# Shaping a minibinder for Sphingomonas cellulose synthase

This site on cellulose synthase from Sphingomonas poses a problem of mixed chemistry. Hydrophobic side chains lie beside loops containing glycines and charged residues, so a binder must cover nonpolar surface while accommodating polar groups that would otherwise face water. All structures and binding effects described here are inferred by computation, not measured.

Target sequence: MNAMSEWSTDNATETTAASLLLGSIVAEVGGGATTAQRRAFFRAVGARIAGAHPVGDAQDIAALATSINRLWREHDCGEVRFELAEDGLLITHTGFARRLAPILGGATEKTLRPLLEGAYDAWLHTLGSGADLTTRTLWWSDTEARLKHGR

Starting minibinder, 85 residues: GETLAEKFKKLLEKLGLEDLIEYIRKKGDDELADKVREAYRSGDEEALVKVFEEIFRNYADYPHPNNNEAFLEFLRLAEERRKSR

Computed backbone of the complex, before any changes:
Amino acid sequence: MNAMSEWSTDNATETTAASLLLGSIVAEVGGGATTAQRRAFFRAVGARIAGAHPVGDAQDIAALATSINRLWREHDCGEVRFELAEDGLLITHTGFARRLAPILGGATEKTLRPLLEGAYDAWLHTLGSGADLTTRTLWWSDTEARLKHGR
Amino acid sequence: GETLAEKFKKLLEKLGLEDLIEYIRKKGDDELADKVREAYRSGDEEALVKVFEEIFRNYADYPHPNNNEAFLEFLRLAEERRKSR
Repeated sequence: MNAMSEWSTDNATETTAASLLLGSIVAEVGGGATTAQRRAFFRAVGARIAGAHPVGDAQDIAALATSINRLWREHDCGEVRFELAEDGLLITHTGFARRLAPILGGATEKTLRPLLEGAYDAWLHTLGSGADLTTRTLWWSDTEARLKHGR
Repeated sequence: GETLAEKFKKLLEKLGLEDLIEYIRKKGDDELADKVREAYRSGDEEALVKVFEEIFRNYADYPHPNNNEAFLEFLRLAEERRKSR
């Protein structure tokens, strides 16, 4: 009840100001853009996050997960694990939406799904994945995203 | 069966070893081109892994029909190597 008007914890002030701006930005984009335009925009946001946190010399999927999880844990954005499949890389990200879903409401999946797709796509292309391989969401829930990087 | 070093050598063959080396030289990276040839000739596992890391990091745009399959296979072999060490 008083969360909008009072300082309560270190995270609450950043969440309150950042959450107001984030929710408003996402609503404004949704009001004027097609579904394809929104998807492209949030994929680009994900790619920007990946560019700001290069995975450096990660040379196998365990090292890749370690590097990326340093970022996710620092920002309370959950964690990722990778599994190699016959025709691609399976990506399971738990807890990404936990802090963001209250802010984004009904826009949660349509915002965060392309964002994760863009981030993982950019990281994997930097490691040498070819342009024909893409990252797509296979399944989404409030607690877990499952994606695949492959054909 | 087949050793990891042998699998990595076959993976260079799948990418077209001579075409790959030529591409890298054309980009001005004679040092890596020489390393790829030497790693292939010697069959040293660590050298092979290191050249693949540099190839995928710096030359992902190398135009070959097997690029995507090779990248995924490299990730699989690297994981196999990690688990065996």

At the start, the binder meets the target mainly through its helix 5, with further contacts from helix 4 and a loop. Every mutation is in the binder, and each trial is compared with the reference, meaning the best design so far.

## Trial 1

Problem: What follows from F to Q at position 71, in helix 5?

Solution: The mutation is predicted to weaken binding and is dropped. F71 rests against target L127, G128 and S129, whereas the glutamine variant cannot be placed reliably. A polar amide is probably a poor substitute for a broad ring on this patch.

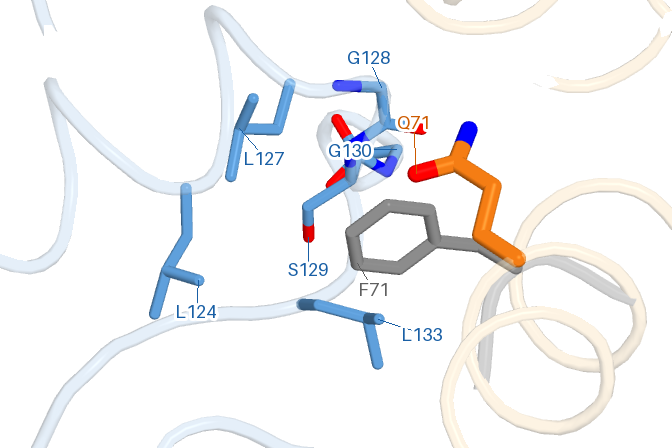
F to Q at position 71, overlaid on the reference pose near target L124, L127, G128, S129 and L133, with the old side chain gray, the new one orange and target residues blue. Dashes in these pictures mark polar contacts in a single prediction; some don't hold up in repeat predictions, and the text doesn't count them.

## Trial 2

Problem: How does a charge reversal in helix 4, E to R at position 53, affect binding?

Solution: It is predicted to strengthen binding, and R53 enters the reference. Like glutamate, arginine lies against target Q59, but it also hydrogen bonds to that residue's backbone. Its ability to donate hydrogen bonds may explain the gain. Elsewhere, binder L75 picks up target I61, while binder N68 loses its bond to the backbone of target G130.

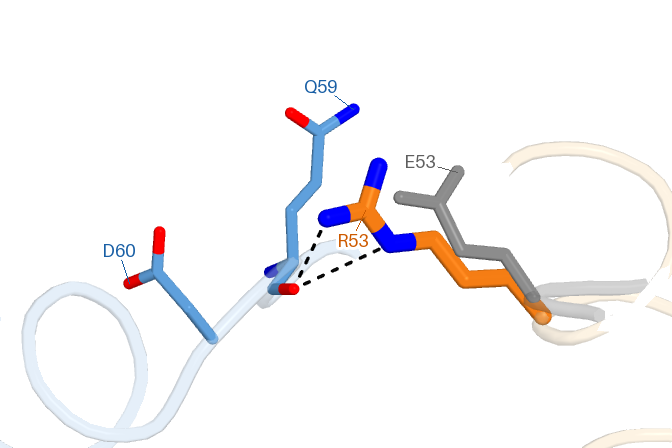
E to R at position 53, beside target Q59 and D60.

## Trial 3

Problem: What does N to F at position 68, early in helix 5, do?

Solution: Predicted binding weakens greatly, so N68 stays. Asparagine touches target L133, but the variant has no dependable bound arrangement from which to read contacts. The large ring may be hard to accommodate here.

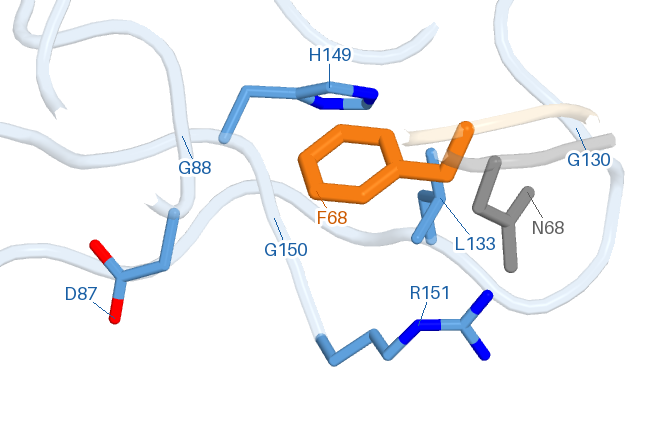
N to F at position 68, among target D87, G88, G130, L133, H149 and R151.

## Trial 4

Problem: How does the design respond to N to Y at position 67, also in helix 5?

Solution: Tyrosine is predicted to strengthen binding greatly and is carried forward. N67 has no consistent partner, while Y67 hydrogen bonds to the backbone of target G128 and lies against G130. Glycine leaves its backbone accessible, which plausibly suits a long side chain combining a ring and a hydroxyl. Binder N68 also regains its bond to target G130, although binder A60 loses its packing against target G128.

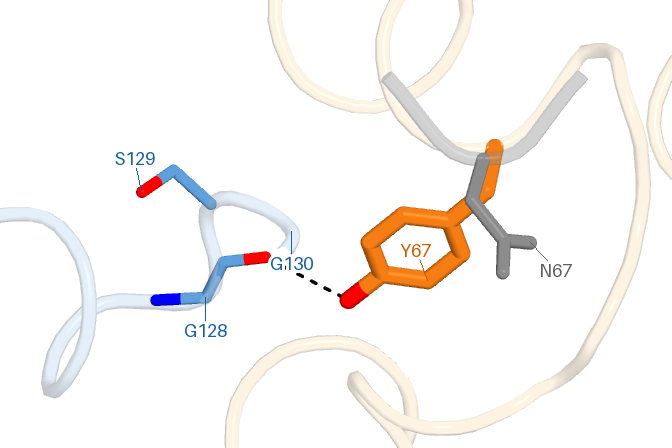
N to Y at position 67, beside target G128, S129 and G130.

## Trial 5

Problem: What is the effect of R to W at position 76, midway along helix 5?

Solution: Binding is predicted to weaken, and the reference stands. Both side chains contact target L84, but only arginine hydrogen bonds to the backbone of target A85 and E86. Losing those bonds, along with a positive charge near acidic target residues, may outweigh a new contact between binder L72 and target L133.

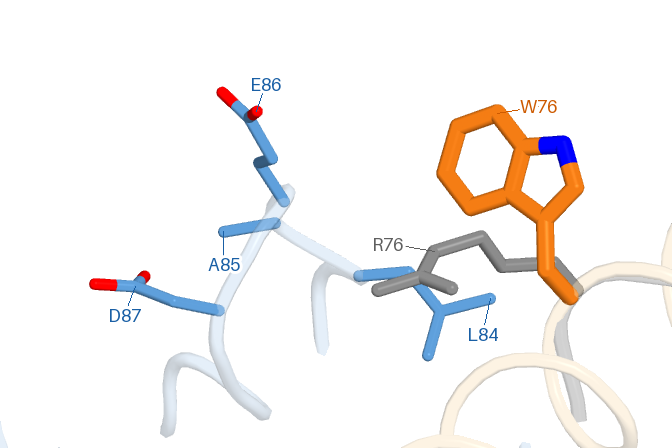
R to W at position 76, alongside target L84, A85, E86 and D87.

## Trial 6

Problem: What happens with F to I at position 71?

Solution: A large weakening of binding is predicted, so F71 remains. Its ring covers target L127, G128 and S129, while the isoleucine variant's placement is uncertain. Hydrophobicity alone seems insufficient, perhaps because a short, branched side chain cannot supply a flat face.

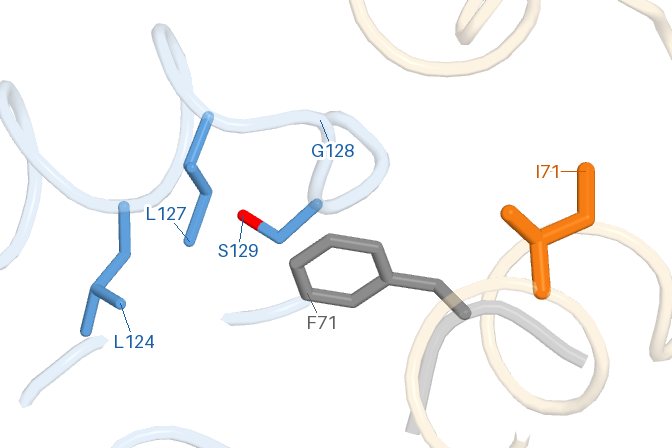
F to I at position 71, overlaid on the reference pose near target L124, L127, G128 and S129.

## Trial 7

Problem: What comes of pairing R to L at position 53 with F to L at position 71?

Solution: Together they are predicted to weaken binding sharply, and neither is kept. L53 still touches target Q59 but cannot make arginine's hydrogen bonds to its backbone and side chain. L71 retains target S129 while giving up L127 and G128, although binder A60 and Y67 gain packing against target G128. Both mutations remove contacts, so the loss cannot be assigned to either alone.

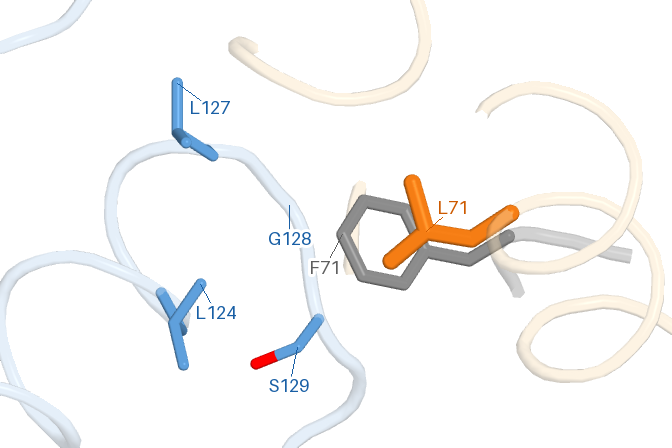
F to L at position 71, near target L124, L127, G128 and S129.

## Trial 8

Problem: How does L to V at position 75, in helix 5, fare?

Solution: Valine is predicted to weaken binding and is set aside. L75 spans target I61 and L84, whereas V75 reaches only L84. Leucine's extra length appears useful for bridging these hydrophobic residues, even though the variant adds contacts from binder L72 to target L133 and from binder E79 to target L84.

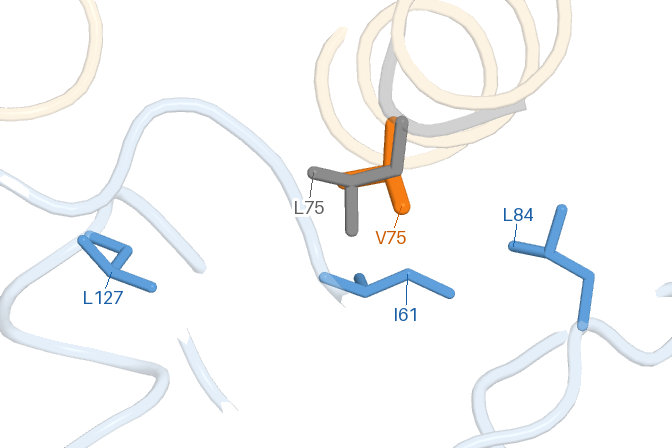
L to V at position 75, with target I61, L84 and L127.

## Trial 9

Problem: One helical turn earlier, what does L to V at position 72 do?

Solution: Computed binding weakens, leaving L72 in place. Leucine lies against target D87 and G88, and valine keeps only G88. Shorter reach is a likely cause, and valine's lower preference for helices may contribute.

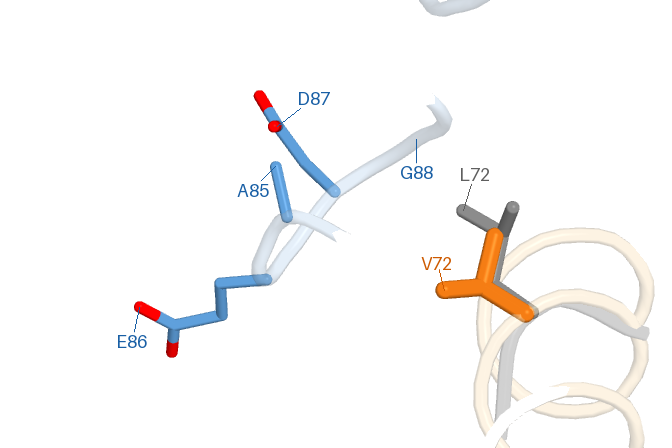
L to V at position 72, near target A85, E86, D87 and G88.

## Trial 10

Problem: What results from V to H at position 49, in helix 4?

Solution: This mutation is predicted to strengthen binding and joins the reference. V49 makes no lasting target contact, while the longer, more polar histidine reaches target Q59. Binder R53 also trades its backbone bond at target Q59 for bonds to the backbone of target G56, A58 and L127, so part of the benefit may be indirect.

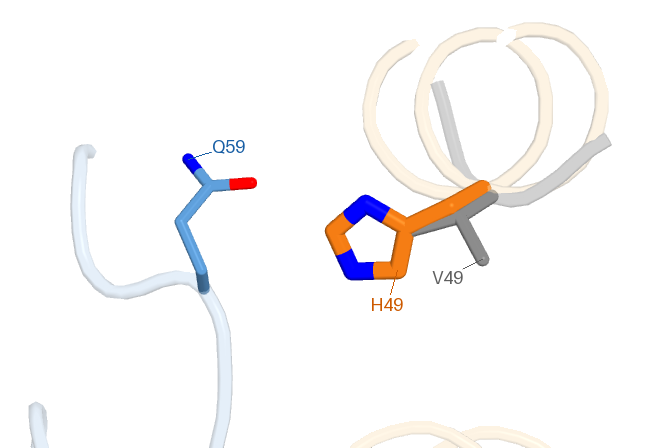
V to H at position 49, beside target Q59.

## Trial 11

Problem: Late in helix 5, what is the effect of R to Y at position 81?

Solution: The prediction is weaker binding, so R81 is retained. Neither side chain engages the target consistently. Binder R53 loses its bond to the backbone of target G56, but the contacts offer no direct explanation.

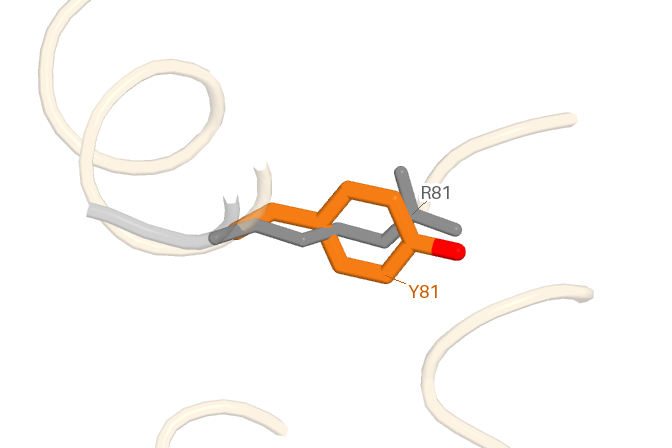
R to Y at position 81, with no target residue close enough to be drawn.

## Trial 12

Problem: How does R to Y at position 76 compare with the reference?

Solution: It is predicted to weaken binding and is not adopted. Tyrosine preserves the contact with target L84 and both backbone bonds to A85 and E86, and adds packing against those two residues. Binder L72 shifts from target D87 to L133, and binder E79 no longer sits near the like charge of target D60. These contacts do not readily explain the loss. Arginine's charge may matter near the target's acidic E86 and D87.

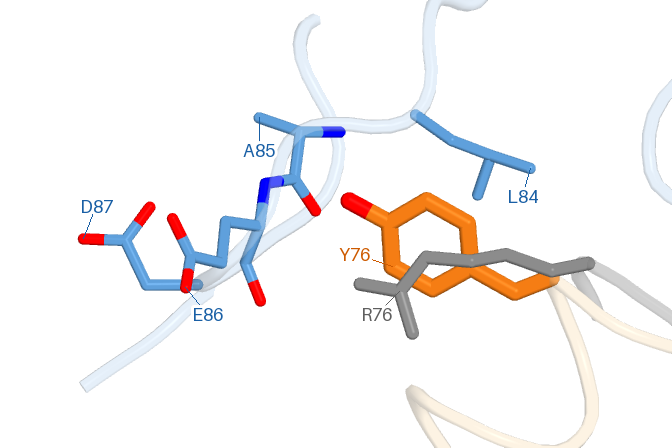
R to Y at position 76, alongside target L84, A85, E86 and D87.

## Trial 13

Problem: What does A to L at position 60, in the loop before helix 5, do?

Solution: Binding is expected to weaken substantially, and A60 stays. Alanine only grazes target G128, S129 and G130, and leucine makes similarly faint contact with target H125 and G128. Binder N68 gains packing against target G130, while binder L72 exchanges target D87 for L133. The extra bulk may disturb how the loop sits, though the contacts leave the cause unclear.

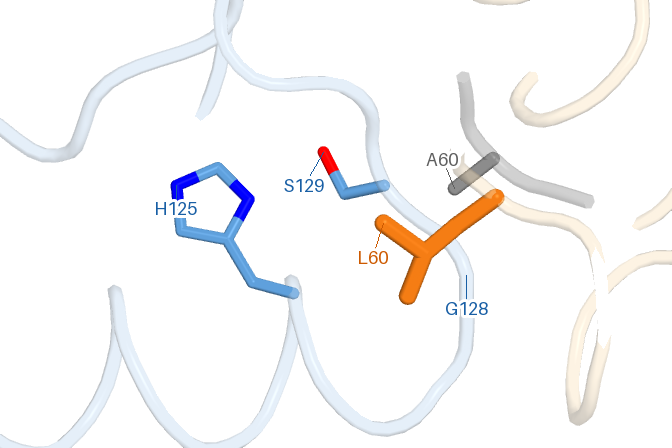
A to L at position 60, near target H125, G128 and S129.

## Trial 14

Problem: What happens when N to P at position 68 accompanies F to W at position 71?

Solution: The pair is predicted to strengthen binding, and both are carried forward. P68 gives up asparagine's bond to the backbone of target G130, keeps target L133 and adds D132 and R151. W71 retains target G128 and S129, extends to L124, L133 and H149, and replaces packing against L127 with a hydrogen bond to its backbone. Binder E69 gains a salt bridge with target R151 and binder A60 settles against target G128, while binder R53 loses its three backbone bonds.

Tryptophan offers a larger ring system with an NH donor, and proline is often tolerated near the start of a helix. Either could help, but their contributions are not separated here.

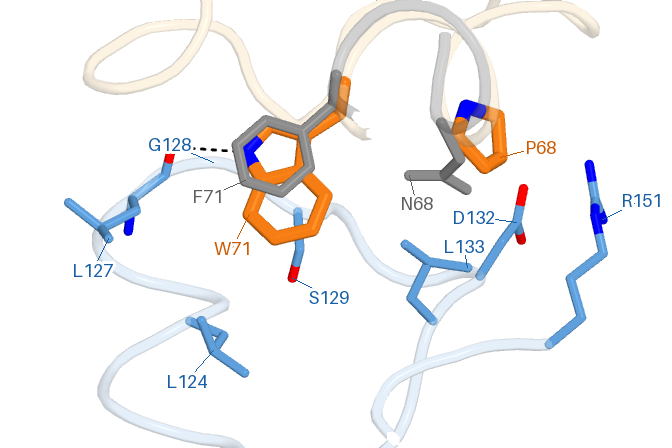
N to P at position 68 and F to W at position 71, with target L124, L127, G128, S129, D132, L133 and R151.

## Trial 15

Problem: How does R to P at position 81 affect the design?

Solution: Proline is predicted to weaken binding greatly here, so the reference holds. R81 only brushes target Q59, and P81 has no regular partner, but neighboring binder R82 loses contact with target A62. Proline lacks a backbone NH and, this far into the helix, probably distorts it.

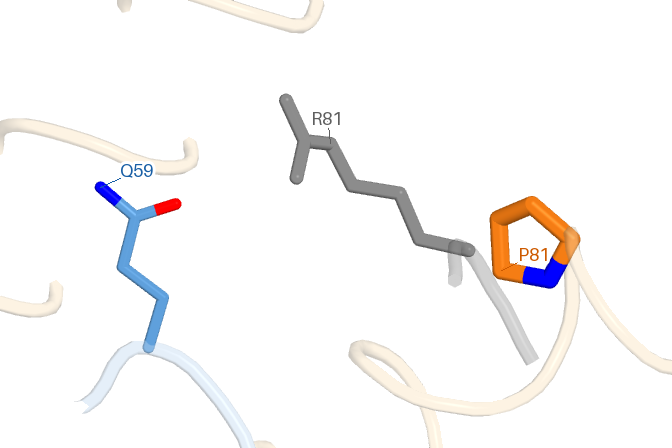
R to P at position 81, with target Q59.

## Trial 16

Problem: What is the combined effect of Y to W at position 67 and W to F at position 71?

Solution: Predicted binding is essentially unchanged, and the reference keeps Y67 and W71. W67 preserves the backbone bond to target G128. F71 covers target L127, G128 and S129 but lacks tryptophan's hydrogen bond and wider reach. Meanwhile, binder H49 bonds to the backbone of target Q59, and binder F56 and L72 meet target G128 and L133, respectively. Gains may offset losses, or both mutations may be nearly neutral.

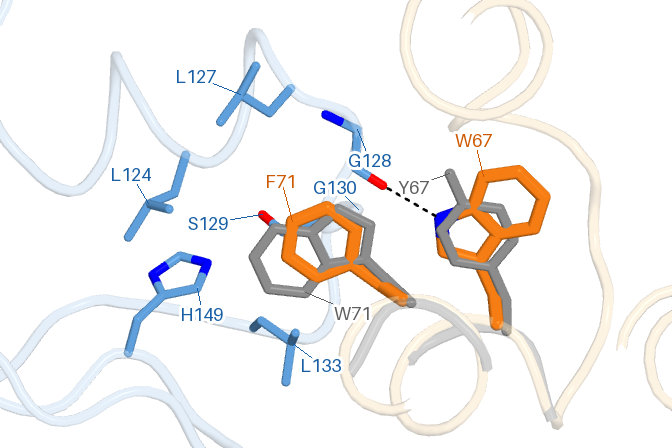
Y to W at position 67 and W to F at position 71, with target L124, L127, G128, S129, G130, L133 and H149.

## Trial 17

Problem: What does W to L at position 71 do on its own?

Solution: Modelled binding weakens sharply, and W71 remains. Leucine keeps target G128 and S129 but loses L124, L133, H149 and the backbone bond to L127. Binder R76 also slips off target L84. Taken with the other mutations at position 71, this suggests a preference for an aromatic face.

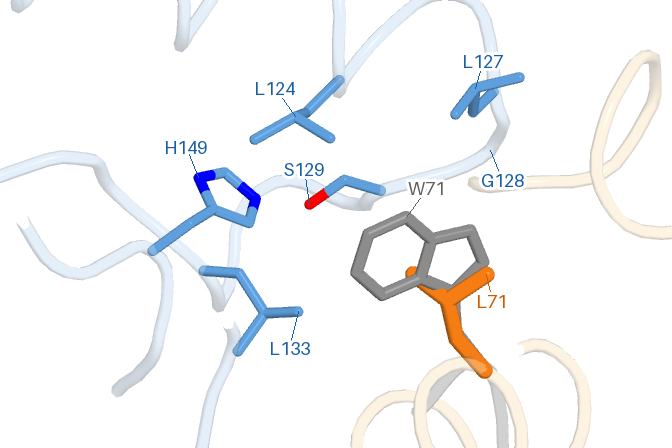
W to L at position 71, among target L124, L127, G128, S129, L133 and H149.

## Trial 18

Problem: How does P to Y at position 68 fare?

Solution: It is predicted to weaken binding greatly and is discarded. Tyrosine keeps target L133 and R151 and adds a bond to the backbone of target D87. However, contact with target D132 disappears, as does the salt bridge from binder E69 to target R151. As with phenylalanine here, a bulky ring may displace its neighbors.

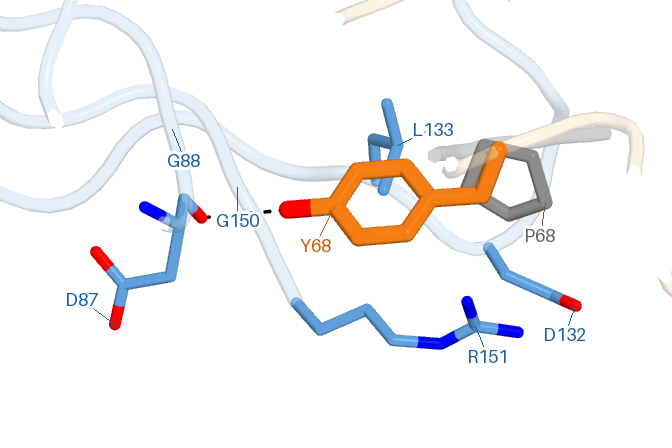
P to Y at position 68, near target D87, G88, D132, L133 and R151.

## Trial 19

Problem: What follows from R to I at position 76?

Solution: Much weaker binding is predicted, so R76 stays. Isoleucine maintains contact with target L84 but cannot replace arginine's bond to the backbone of target A85. The combined loss of reach, hydrogen bonding and positive charge probably accounts for the size of the effect.

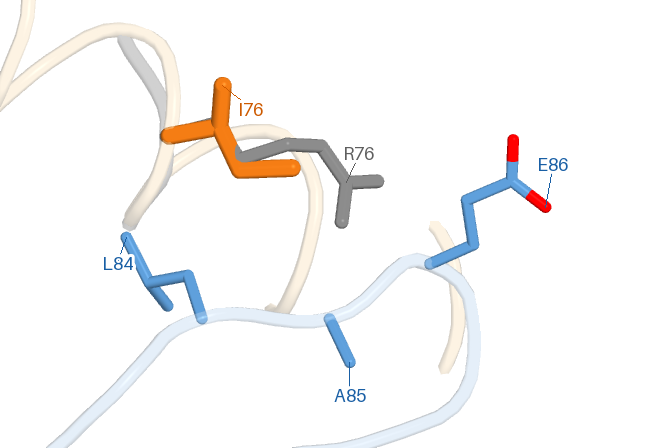
R to I at position 76, alongside target L84, A85 and E86.

## The best design and what the target favors

The top-ranked design is the variant from trial 14: GETLAEKFKKLLEKLGLEDLIEYIRKKGDDELADKVREAYRSGDEEALHKVFREIFRNYADYPHPNYPEAWLEFLRLAEERRKSR

It is predicted to bind far more strongly than the start, and its interface is modelled with confidence. It carries V to H at position 49, E to R at position 53, N to Y at position 67, N to P at position 68 and F to W at position 71.

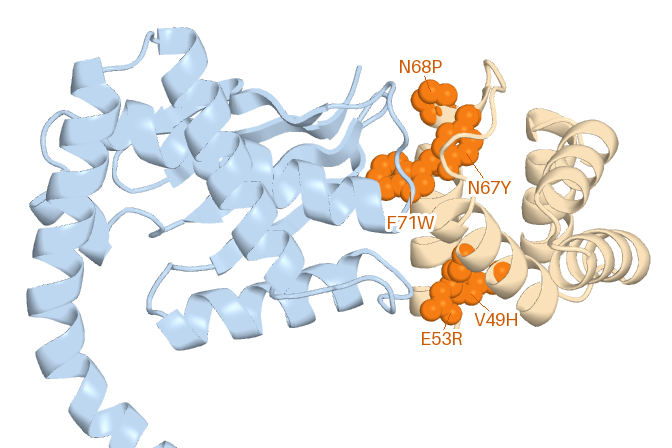
The whole final complex, with the target pale blue, the binder pale orange and side chains that differ from the start as orange spheres.

The predictions favor an interface carried by binder helix 5, with aromatic residues facing the target loop around G128. Position 71 suits tryptophan or phenylalanine, and position 67 suits a ring that can hydrogen bond to backbone, such as tyrosine. Proline at position 68 is favored in combination with W71, an arrangement in which binder E69 pairs with target R151. Leucines at positions 72 and 75 supply hydrophobic reach, and arginine at position 76 combines packing, backbone bonding and positive charge. In helix 4, the predictions favor H49 and R53 near target Q59, although their exact contacts vary between models.

The predictions disfavor glutamine or aliphatic residues at binder position 71, bulky rings at 68, valine at 72 or 75, uncharged hydrophobic or aromatic replacements at 76, and leucine at 60. They also favor keeping R81 over tyrosine and especially proline, even though that position scarcely meets the target.